Substitutions in a minibinder against a peptidoglycan binding domain

The target is a peptidoglycan binding domain-containing protein from the Microgenomates group.

Target sequence: MGIRELIGVGRSKFAHSIPGRIHNVALAASRINGRLIPPGATFSFNEALGDVSASTGFQPAYIIKDGKTVLGDGGGVCQVSTTLFRAALNAGLPIVERWAHAYRVGYYEQDSKPGFDATVYAPGVDLKIKNDTGNNILIQAITDKVNASLTFEFYGTSDGRTVDISAPKIYSESPPPPDLYQDDPTLSNGEVKQTDFAAWGAKAEFNYKVIKNDETVFEKRFFSNYRPWQAVFLRGTKT

Starting binder, our first baseline: ESEAIEFLDRLIKLVKILIKKNPDSARALRRLLRKVKRMRREVAASGGDDELDEEALQDLVNDVLDYVYH

Predicted structure:
């Protein structure tokens, strides 16, 4: 009841994802889809997401762990939290908790500048969004596996608020570490395979202001500190 | 104040879980646990958020995230 209008939309793209990541994005989005945020409530992404494991249907996909790209259950989950964060910003909702990834991730920059991502990992690292509109908010997810895009829609009752989201300021850039070459006896002699791609470190910030009746009702500076990422190459030694 | 403490308590819980799941990194993770506990004490002792260094907090979260997916 009280759910009448589209009040915010967030989108992201994840082109060139392996099938397991596409699956995980769709599965995680399905856990958020159809949720209601009652008036005055704070929505927890981790609570809505639930357990992320092979036993709950998540497949191996590339994740970053201990400074390395590895296969792990739940790769792609932060595509979903990132997209929901963008929808919440555009809906003009208070952001109670958000954390940037520690490294720049190409997927989140396919259609956005750095700084508009949100990472999660239970129990400690969450995305939390408050419904301060006085009416229920319905979250809907649209996962387009063919075009590798995710959309979140927030439906509720507009209270006339407007949103001001500044362009991100990017600064304090740092170069990637020198390329790392490692021998790999499973690759033929003379083969070189790149397993990780270099990324520059950078700080990013933007201002988020929600205005209602000519008054600021929420304002926050979002800060991100992205560490540099080393390119890694495997050299074949198989004779 | 209490929001920062609540978050830091959740982060302590996460680091303790990571210690159990990553025995090869336990020494580094125990050092990280001490850093999180120290920040919690400093926030609690300040009587508020006046000395909460947002950049230092983000760096601490980044250190924890190095042991999980991003």
């Amino acid at each position: 009841m009280g759910i009448r209008e589209l009040i915010g939309v967030g989108r992201s793209k994840f082109a060139h994802s392996i099938p397991g990541r596409i699956h995980n994005v769709a599965l995680a989005a399905s856990r958020i889809n159809g949720r209601l945020i009652p008036p005055g409530a704070t929505f927890s992404f981790n609570e809505a997401l639930g357990d992320v494991s092979a036993s709950t249907g998540f497949q191996p996909a590339y994740i970053i762990k201990d400074g390395k790209t590895v296969l792990g259950d739940g790769g792609g989950v932060c595509q979903v939290s990132t997209t929901l964060f963008r929808a919440a910003l555009n809906a003009g909702l208070p952001i109670v908790e958000r954390w940037a990834h520690a490294y720049r991730v190409g997927y989140y920059e396919q259609d956005s500048k750095p700084g508009f991502d949100a990472t999660v990992y239970a129990p400690g690292v969450d995305l939390k969004i408050k419904n301060d509109t006085g009416n229920n908010i319905l979250i809907q997810a649209i996962t387009d596996k063919v075009n590798a895009s995710l959309t979140f829609e927030f439906y509720g009752t507009s209270d006339g608020r407007t949103v001001d989201i500044s362009a991100p300021k990017i600064y304090s850039e740092s170069p990637p570490p020198p390329d790392l070459y490692q021998d790999d006896p499973t690759l033929s002699n003379g083969e070189v395979k790149q397993t990780d791609f270099a990324a520059w470190g950078a700080k990013a910030e933007f201002n988020y202001k929600v205005i209602k009746n000519d008054e600021t009702v929420f304002e926050k500076r979002f800060f991100s500190n992205y560490r540099p990422w080393q390119a890694v190459f495997l050299r074949g030694t198989k004779t | 104040e209490s929001e920062a403490i609540e978050f830091l308590d959740r982060l302590i819980k996460l680091v303790k879980i990571l210690i159990k799941k990553n025995p090869d990194s336990a020494r580094a993770l125990r050092r990280l646990l001490r850093k999180v506990k120290r920040m919690r004490r400093e926030v609690a002792a300040s009587g508020g958020d006046d000395e909460l260094d947002e950049e230092a907090l983000q760096d601490l979260v980044n250190d924890v995230l190095d042991y999980v997916y991003h």

All structures and binding effects here are computed, not measured, and could be mistaken.

Problem. In the binder's first helix, Arg10 forms a salt bridge with target Glu97 and a hydrogen bond to the backbone of target Gly124, while Lys13 rests on target Pro123. Assume we introduce Arg10 to Phe and Lys13 to Ala. Is binding predicted to drop?

Solution. Yes, it is predicted to drop sharply, and no reliable pose emerges. Phenylalanine can make neither of arginine's polar links and alanine has little reach, so either substitution could be responsible.

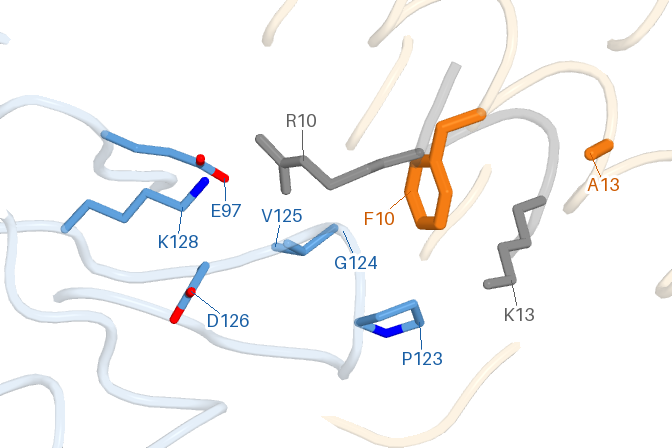
Arg10 to Phe and Lys13 to Ala near target Glu97, Pro123 and Gly124, with old side chains gray, new ones orange and target residues blue. Dashes in these pictures mark polar contacts in a single prediction; the description keeps to bonds found in a majority of the models.

Problem. Binder Phe7 lies against target Glu97 and Trp99, and Val68, in the binder's tail, against target Tyr121. Would you expect Phe7 to Leu with Val68 to Pro to help engagement?

Solution. No, the prediction is that they hinder it badly. Leu7 keeps only Trp99, Pro68 has no lasting contact, and binder Asp66 loses a backbone hydrogen bond to the target's own Asp66. Proline's rigid backbone may misdirect the tail.

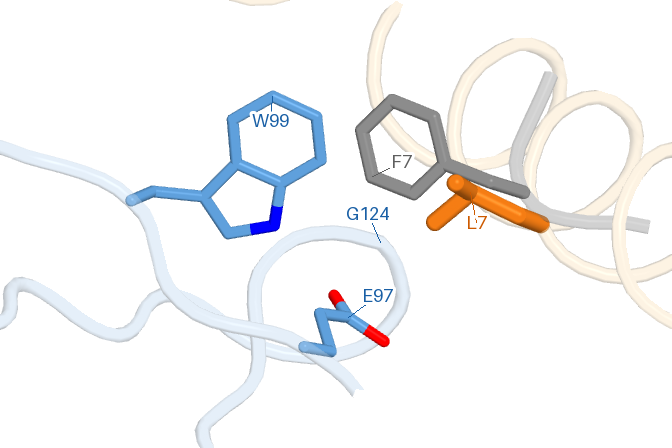
Phe7 to Leu beside target Glu97 and Trp99.

Problem. In the binder's third helix, Glu54 grazes target Arg221 and Phe223, and Val61 meets target Trp99. What would you expect from Glu54 to Arg with Val61 to Met?

Solution. Expect much weaker binding. Met61 adds target Val125, but Arg54 finds no steady partner and binder Arg10 loses its backbone bond. Charge repulsion from Arg221 or crowding by methionine might be the cause.

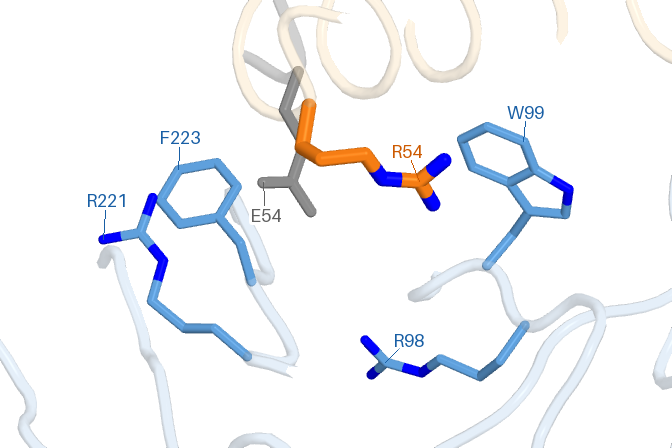
Glu54 to Arg near target Arg221 and Phe223.

Problem. Binder Asp59 hydrogen-bonds to target Asn225 and Arg227; binder Asp66 bonds to target Tyr103 and the target Asp66 backbone, and pairs with Arg227. Would Asp59 to Glu with Asp66 to Glu make a stronger or weaker candidate?

Solution. Stronger, by prediction, and it becomes the baseline. Glu66 preserves the old contacts, while Glu59 keeps Asn225 and gains a salt bridge to Arg227. The extra methylene plausibly brings its charge within reach, although the two substitutions are not tested apart.

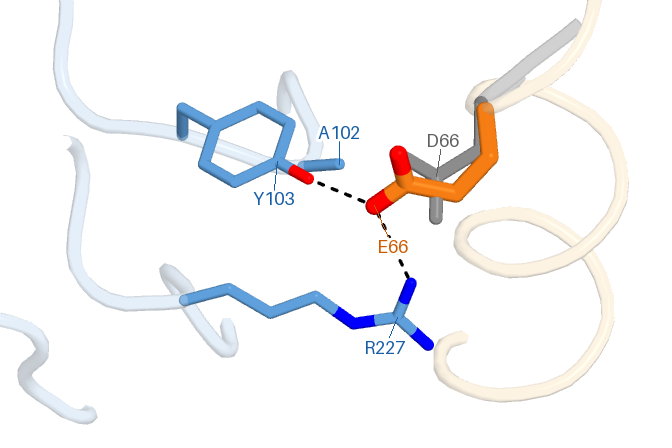
Asp66 to Glu beside target Tyr103 and Arg227.

Problem. Binder Glu55 contacts target Arg221 and Phe223, Leu57 target Trp99, Glu59 target Asn225 and Arg227, and His70 target Ile64. State whether Leu57 to Trp, with Glu55, Glu59 and His70 each to Met, is favourable for binding.

Solution. Unfavourable, as modelled. Met55 packs more widely, Trp57 stays on Trp99, and Met70 makes a backbone bond to target Tyr108, but Met59 only brushes Asn225. Giving up salt bridges to both arginines probably outweighs the added packing.

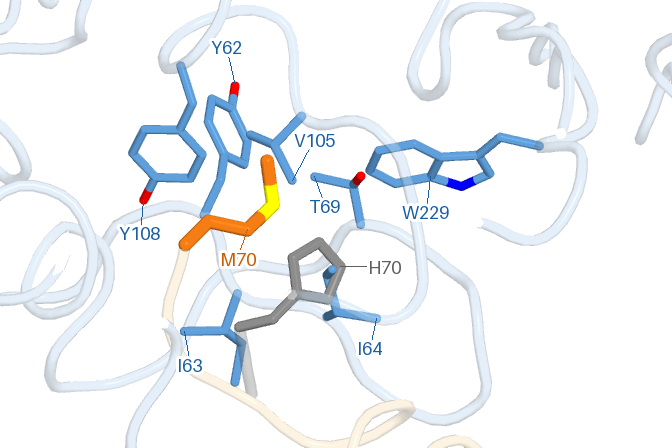
His70 to Met near target Ile64 and Tyr108.

Problem. Binder Gln58 and Asn62 hydrogen-bond to the target backbone at Ala100 and Asn225 respectively, and lie against target Phe223 and Ala102. How does binding shift, if at all, with Gln58 to Phe and Asn62 to Tyr?

Solution. The prediction shifts steeply downward, leaving no trustworthy pose. Two bulky rings likely cannot fit where slim amides approach the target's main chain.

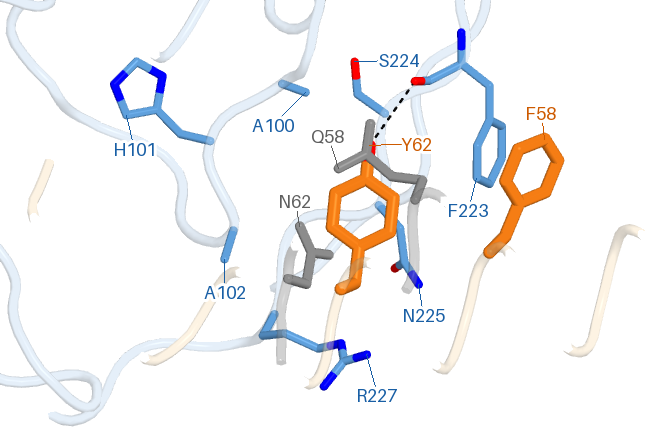
Gln58 to Phe and Asn62 to Tyr near target Ala100, Ala102, Phe223 and Asn225.

Problem. Binder Leu14 covers target Tyr121, Pro123 and Gly124, and Leu57 touches target Trp99. Assume we introduce Leu14 to Tyr and Leu57 to Phe. Is binding predicted to drop?

Solution. No, it is predicted to stay about level, and the baseline stands. The binder repositions: Tyr14 bonds to the Tyr121 backbone and reaches target Val125, while Phe57 leaves Trp99. Gain and loss may cancel.

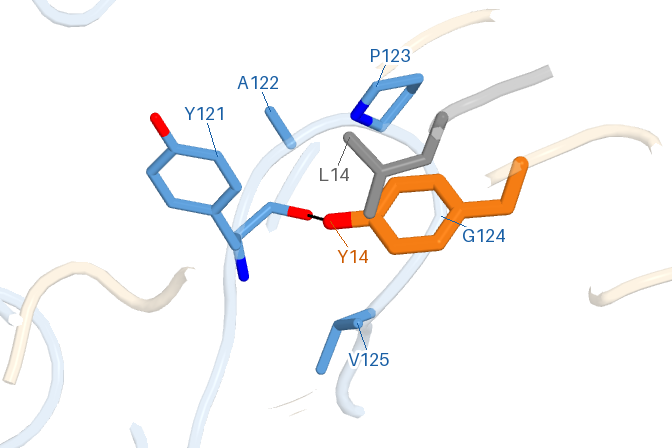
Leu14 to Tyr beside target Tyr121, Pro123, Gly124 and Val125.

Problem. At the binder's tip, Tyr69 sits on target Ile63 and Tyr121, and His70 on target Ile64. Would you expect Tyr69 to Ser with His70 to Tyr to help engagement?

Solution. Yes, they are predicted to help, and both join the baseline. Ser69 pairs backbone to backbone with Ile64, and Tyr70 nestles among target Val52, Gly74, Val77, Cys78 and Tyr121. A small residue at 69 may free the tail to seat the next ring in this largely nonpolar pocket.

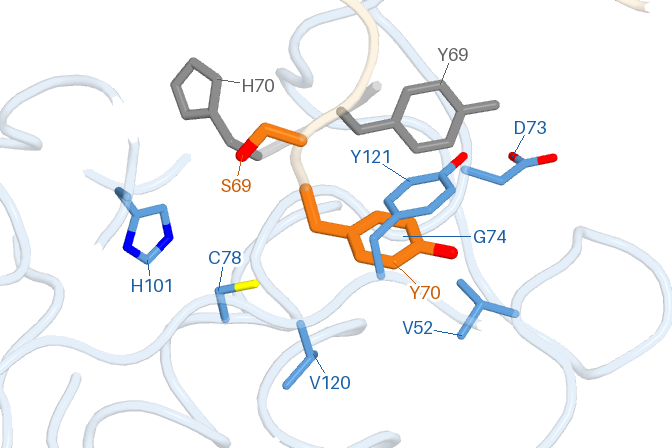
Tyr69 to Ser and His70 to Tyr near target Val52, Gly74, Cys78 and Tyr121.

Problem. Binder Arg10 now bonds to target Glu97 and the backbone of target Pro123 and Gly124; binder Tyr67 pairs with the target Asp66 backbone. What would you expect from Arg10 to Trp with Tyr67 to Gln?

Solution. Expect weaker binding. Gln67 retains the backbone bond, but Trp10 merely leans on Gly124, and neighbouring first-helix contacts loosen. As in the first round, a ring seems a poor substitute for arginine's charge and hydrogen-bond donors.

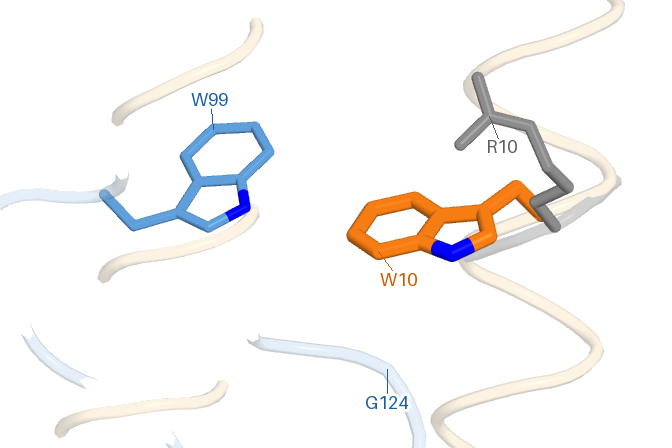
Arg10 to Trp near target Trp99 and Gly124, with the old binder laid onto the new pose.

Problem. Binder Phe7 touches target Glu97 and Trp99, Ile17 touches target Pro123, Gln58 skims the target around Ala100 and Phe223, and Asp63 pairs with target Arg227. Would Phe7 to Leu, Ile17 to Met, Gln58 to Glu and Asp63 to Glu together make a stronger or weaker candidate?

Solution. Weaker, the prediction suggests. Leu7 keeps only Trp99, Met17 moves to target Tyr121, Glu58 rests on Phe223, and Glu63 loses the salt bridge. Blame cannot be assigned, but lengthening an acid apparently does not always improve its pairing.

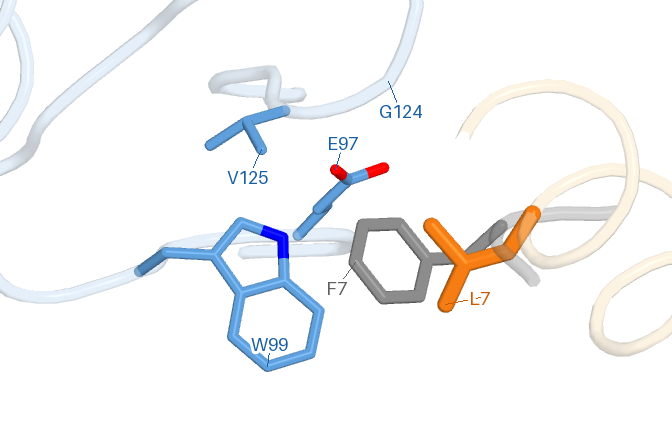
Phe7 to Leu near target Glu97, Trp99 and Val125.

Problem. Binder Glu59 holds target Asn225 and Arg227, while Asn62 touches target Ala102 and bonds to the Asn225 backbone. State whether Glu59 to Ser with Asn62 to Asp is favourable for binding.

Solution. Strongly unfavourable, as computed. Ser59 hardly reaches Arg227, and Asp62 packs on Ala102 and Arg227 without the backbone bond. Serine is short and uncharged, and aspartate lacks asparagine's donor group; both could matter.

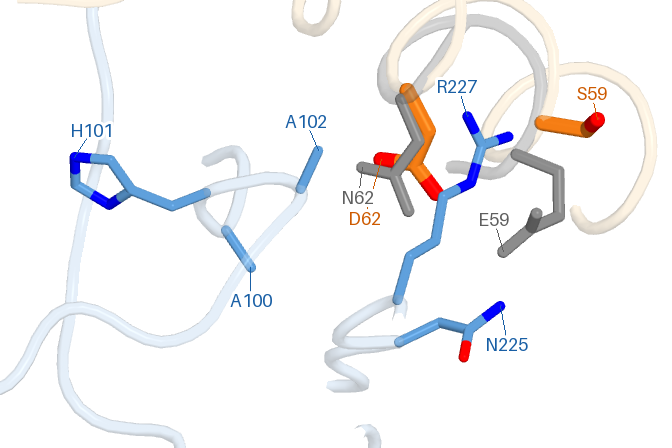
Glu59 to Ser and Asn62 to Asp near target Ala102, Asn225 and Arg227.

Problem. Binder Asn62 bonds to the target Asn225 backbone, and Tyr70 occupies the pocket by target Val77 and Cys78. How does binding shift, if at all, with Asn62 to Asp and Tyr70 to His?

Solution. It is predicted to fall a long way. Asp62 contacts Asn225 but misses its backbone, His70 moves to target Ile64, His101 and Thr119, and the displaced binder loses Arg10's salt bridge. Aspartate at 62 is shared with the previous round, which casts suspicion on it without isolating it.

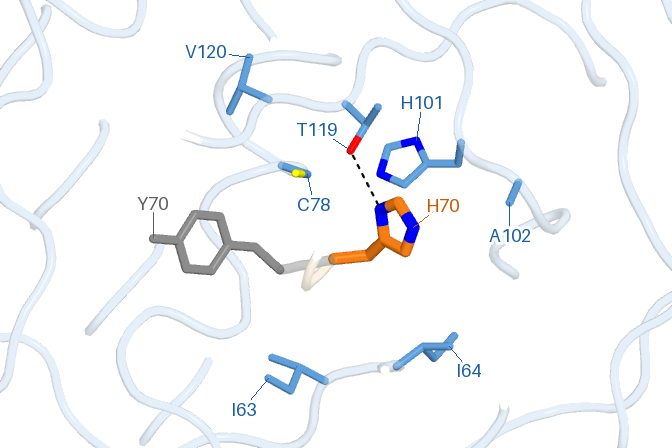
Tyr70 to His near target Ile64, Cys78, His101 and Thr119.

Problem. Binder Glu3 and Asn22 brush target Val96 and Asp66 respectively, Leu52 has no lasting target contact, and Val68 lies on target Tyr121. Assume we introduce Glu3 to Leu, Asn22 to Phe, Leu52 to Val and Val68 to Glu. Is binding predicted to drop?

Solution. No, it is predicted to rise, and all four enter the baseline. Leu3 packs against Val96, Phe22 against target Lys65, and Glu68 adds a hydrogen bond to Tyr121; Val52 stays off the target. Nonpolar contact at the rim and the new bond may share the credit.

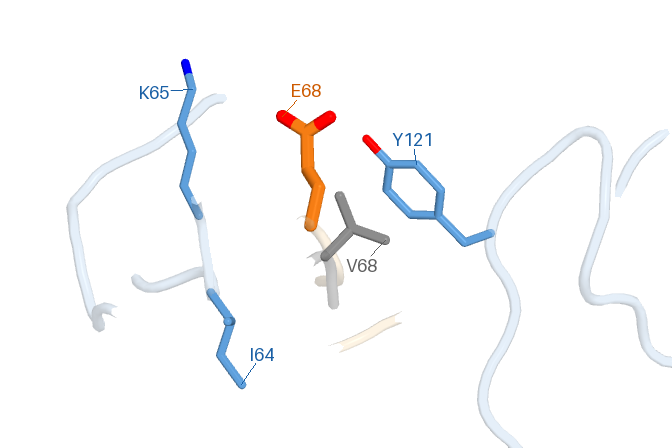
Val68 to Glu beside target Lys65 and Tyr121.

Problem. Binder Gln58 touches target Trp99 and Phe223 and bonds to the target Ala100 backbone, while Tyr70 fills its pocket. Would you expect Gln58 to Asn with Tyr70 to Asp to help engagement?

Solution. No, predicted engagement is essentially unaffected, so neither is kept. Asn58 retains only Phe223, but Asp70 hydrogen-bonds to the backbone of target Gly76, Val77 and Cys78. Backbone NH groups there probably cradle the carboxylate, offering a polar alternative to the ring.

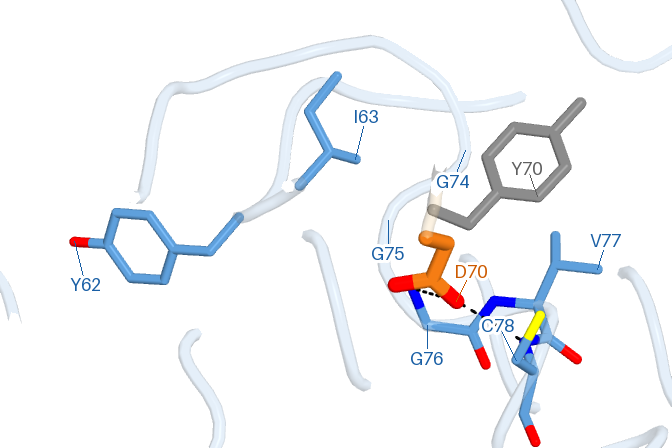
Tyr70 to Asp beside target Gly75, Gly76, Val77 and Cys78.

Problem. Binder Ser25, in a loop, and Ser46, in the second helix, have no steady hold on the target. What would you expect from changing both to Asn?

Solution. Expect roughly unchanged binding; the baseline stays. Asn25 just brushes target Asp66 and Asn46 makes no lasting contact, so both are presumably too peripheral to matter.

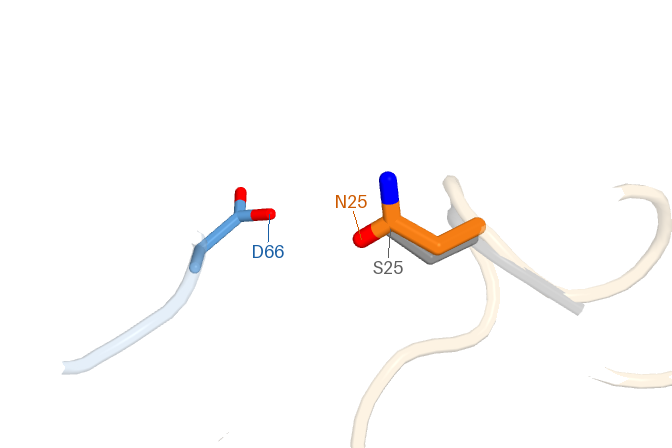
Ser25 to Asn near target Asp66.

Problem. In the binder's third helix, Ala56 is clear of the target and Leu57 meets target Trp99. Would Ala56 to Glu with Leu57 to Pro make a stronger or weaker candidate?

Solution. Far weaker, it is predicted. Glu56 stays clear and Pro57 still touches Trp99, so their contacts explain little. Proline lacks the backbone NH a helix uses and may distort this one.

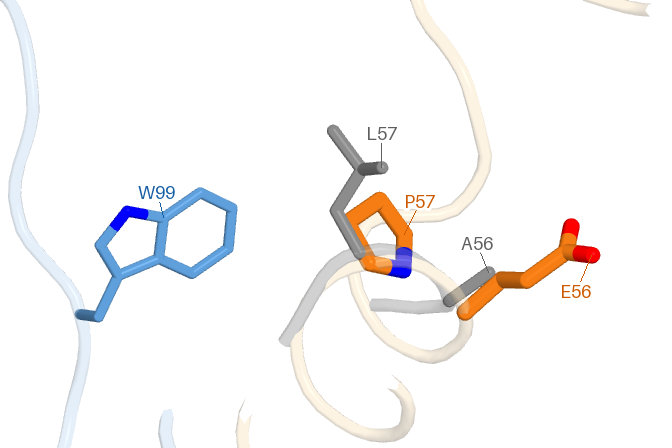
Ala56 to Glu and Leu57 to Pro near target Trp99.

Problem. Binder Glu6 pairs with target Lys128 but sits near the like-charged target Glu97, and Ser25 has no steady partner. State whether Glu6 to Asp with Ser25 to Asn is favourable for binding.

Solution. Neither; the prediction looks neutral, and the baseline remains. Asn25 bonds to target Asp66, while the shorter Asp6 withdraws, perhaps shedding attraction and repulsion together.

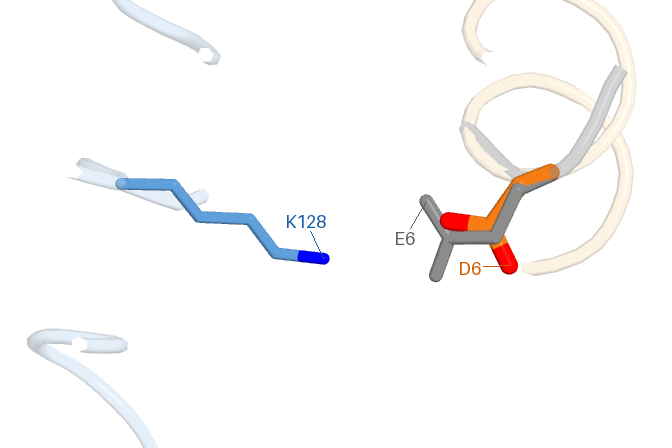
Glu6 to Asp near target Lys128.

Problem. Binder Glu55 pairs with target Arg221 and lies on target Phe223, while Leu57 touches target Trp99. How does binding shift, if at all, with Glu55 to Gly and Leu57 to Ile?

Solution. It shifts downward in the prediction. Ile57 keeps Trp99, but Gly55 loses both partners. The missing salt bridge and glycine's poor helix-forming tendency are plausible causes.

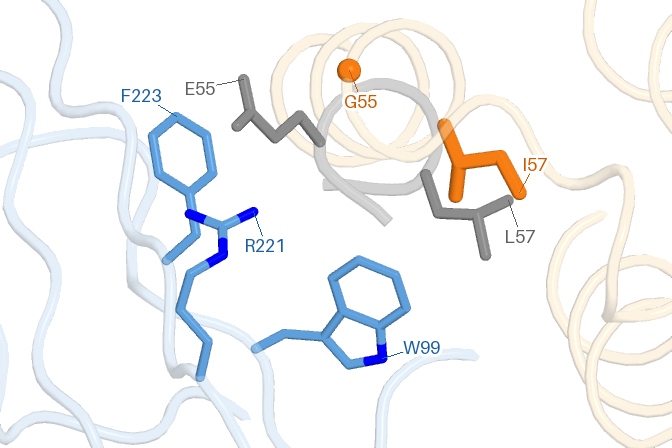
Glu55 to Gly and Leu57 to Ile near target Trp99, Arg221 and Phe223.

The best design is the baseline from round thirteen, predicted to bind far better than the start: ESLAIEFLDRLIKLVKILIKKFPDSARALRRLLRKVKRMRREVAASGGDDEVDEEALQELVNDVLEYESY

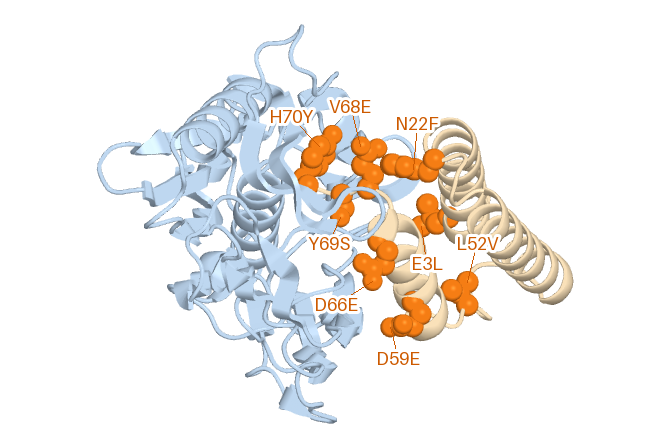
The final complex, with the target pale blue, the binder pale orange and side chains that differ from the start as orange spheres.

What does this target want? The predictions favour acids along the binder's third helix: Glu55 facing target Arg221, and Glu59, Asp63 and Glu66 around target Arg227. They favour Asn62 and Arg10 for bonding to the target backbone, with Arg10 also pairing with target Glu97. Nonpolar binder residues Phe7, Leu57 and Val61 cover target Trp99, while Leu14, Ile17 and Leu65 cover the target's stretch from Tyr121 to Val125.

In the binder's tail, the predictions favour Glu68 against target Tyr121, a small Ser69, and Tyr70 in the pocket by target Cys78, where aspartate appears workable too. They count against rings at binder position 10, aspartate or tyrosine at 62, removing the acids at 55 and 59, and proline at 57 or 68. Because the substitutions come in groups, each of these preferences remains an inference.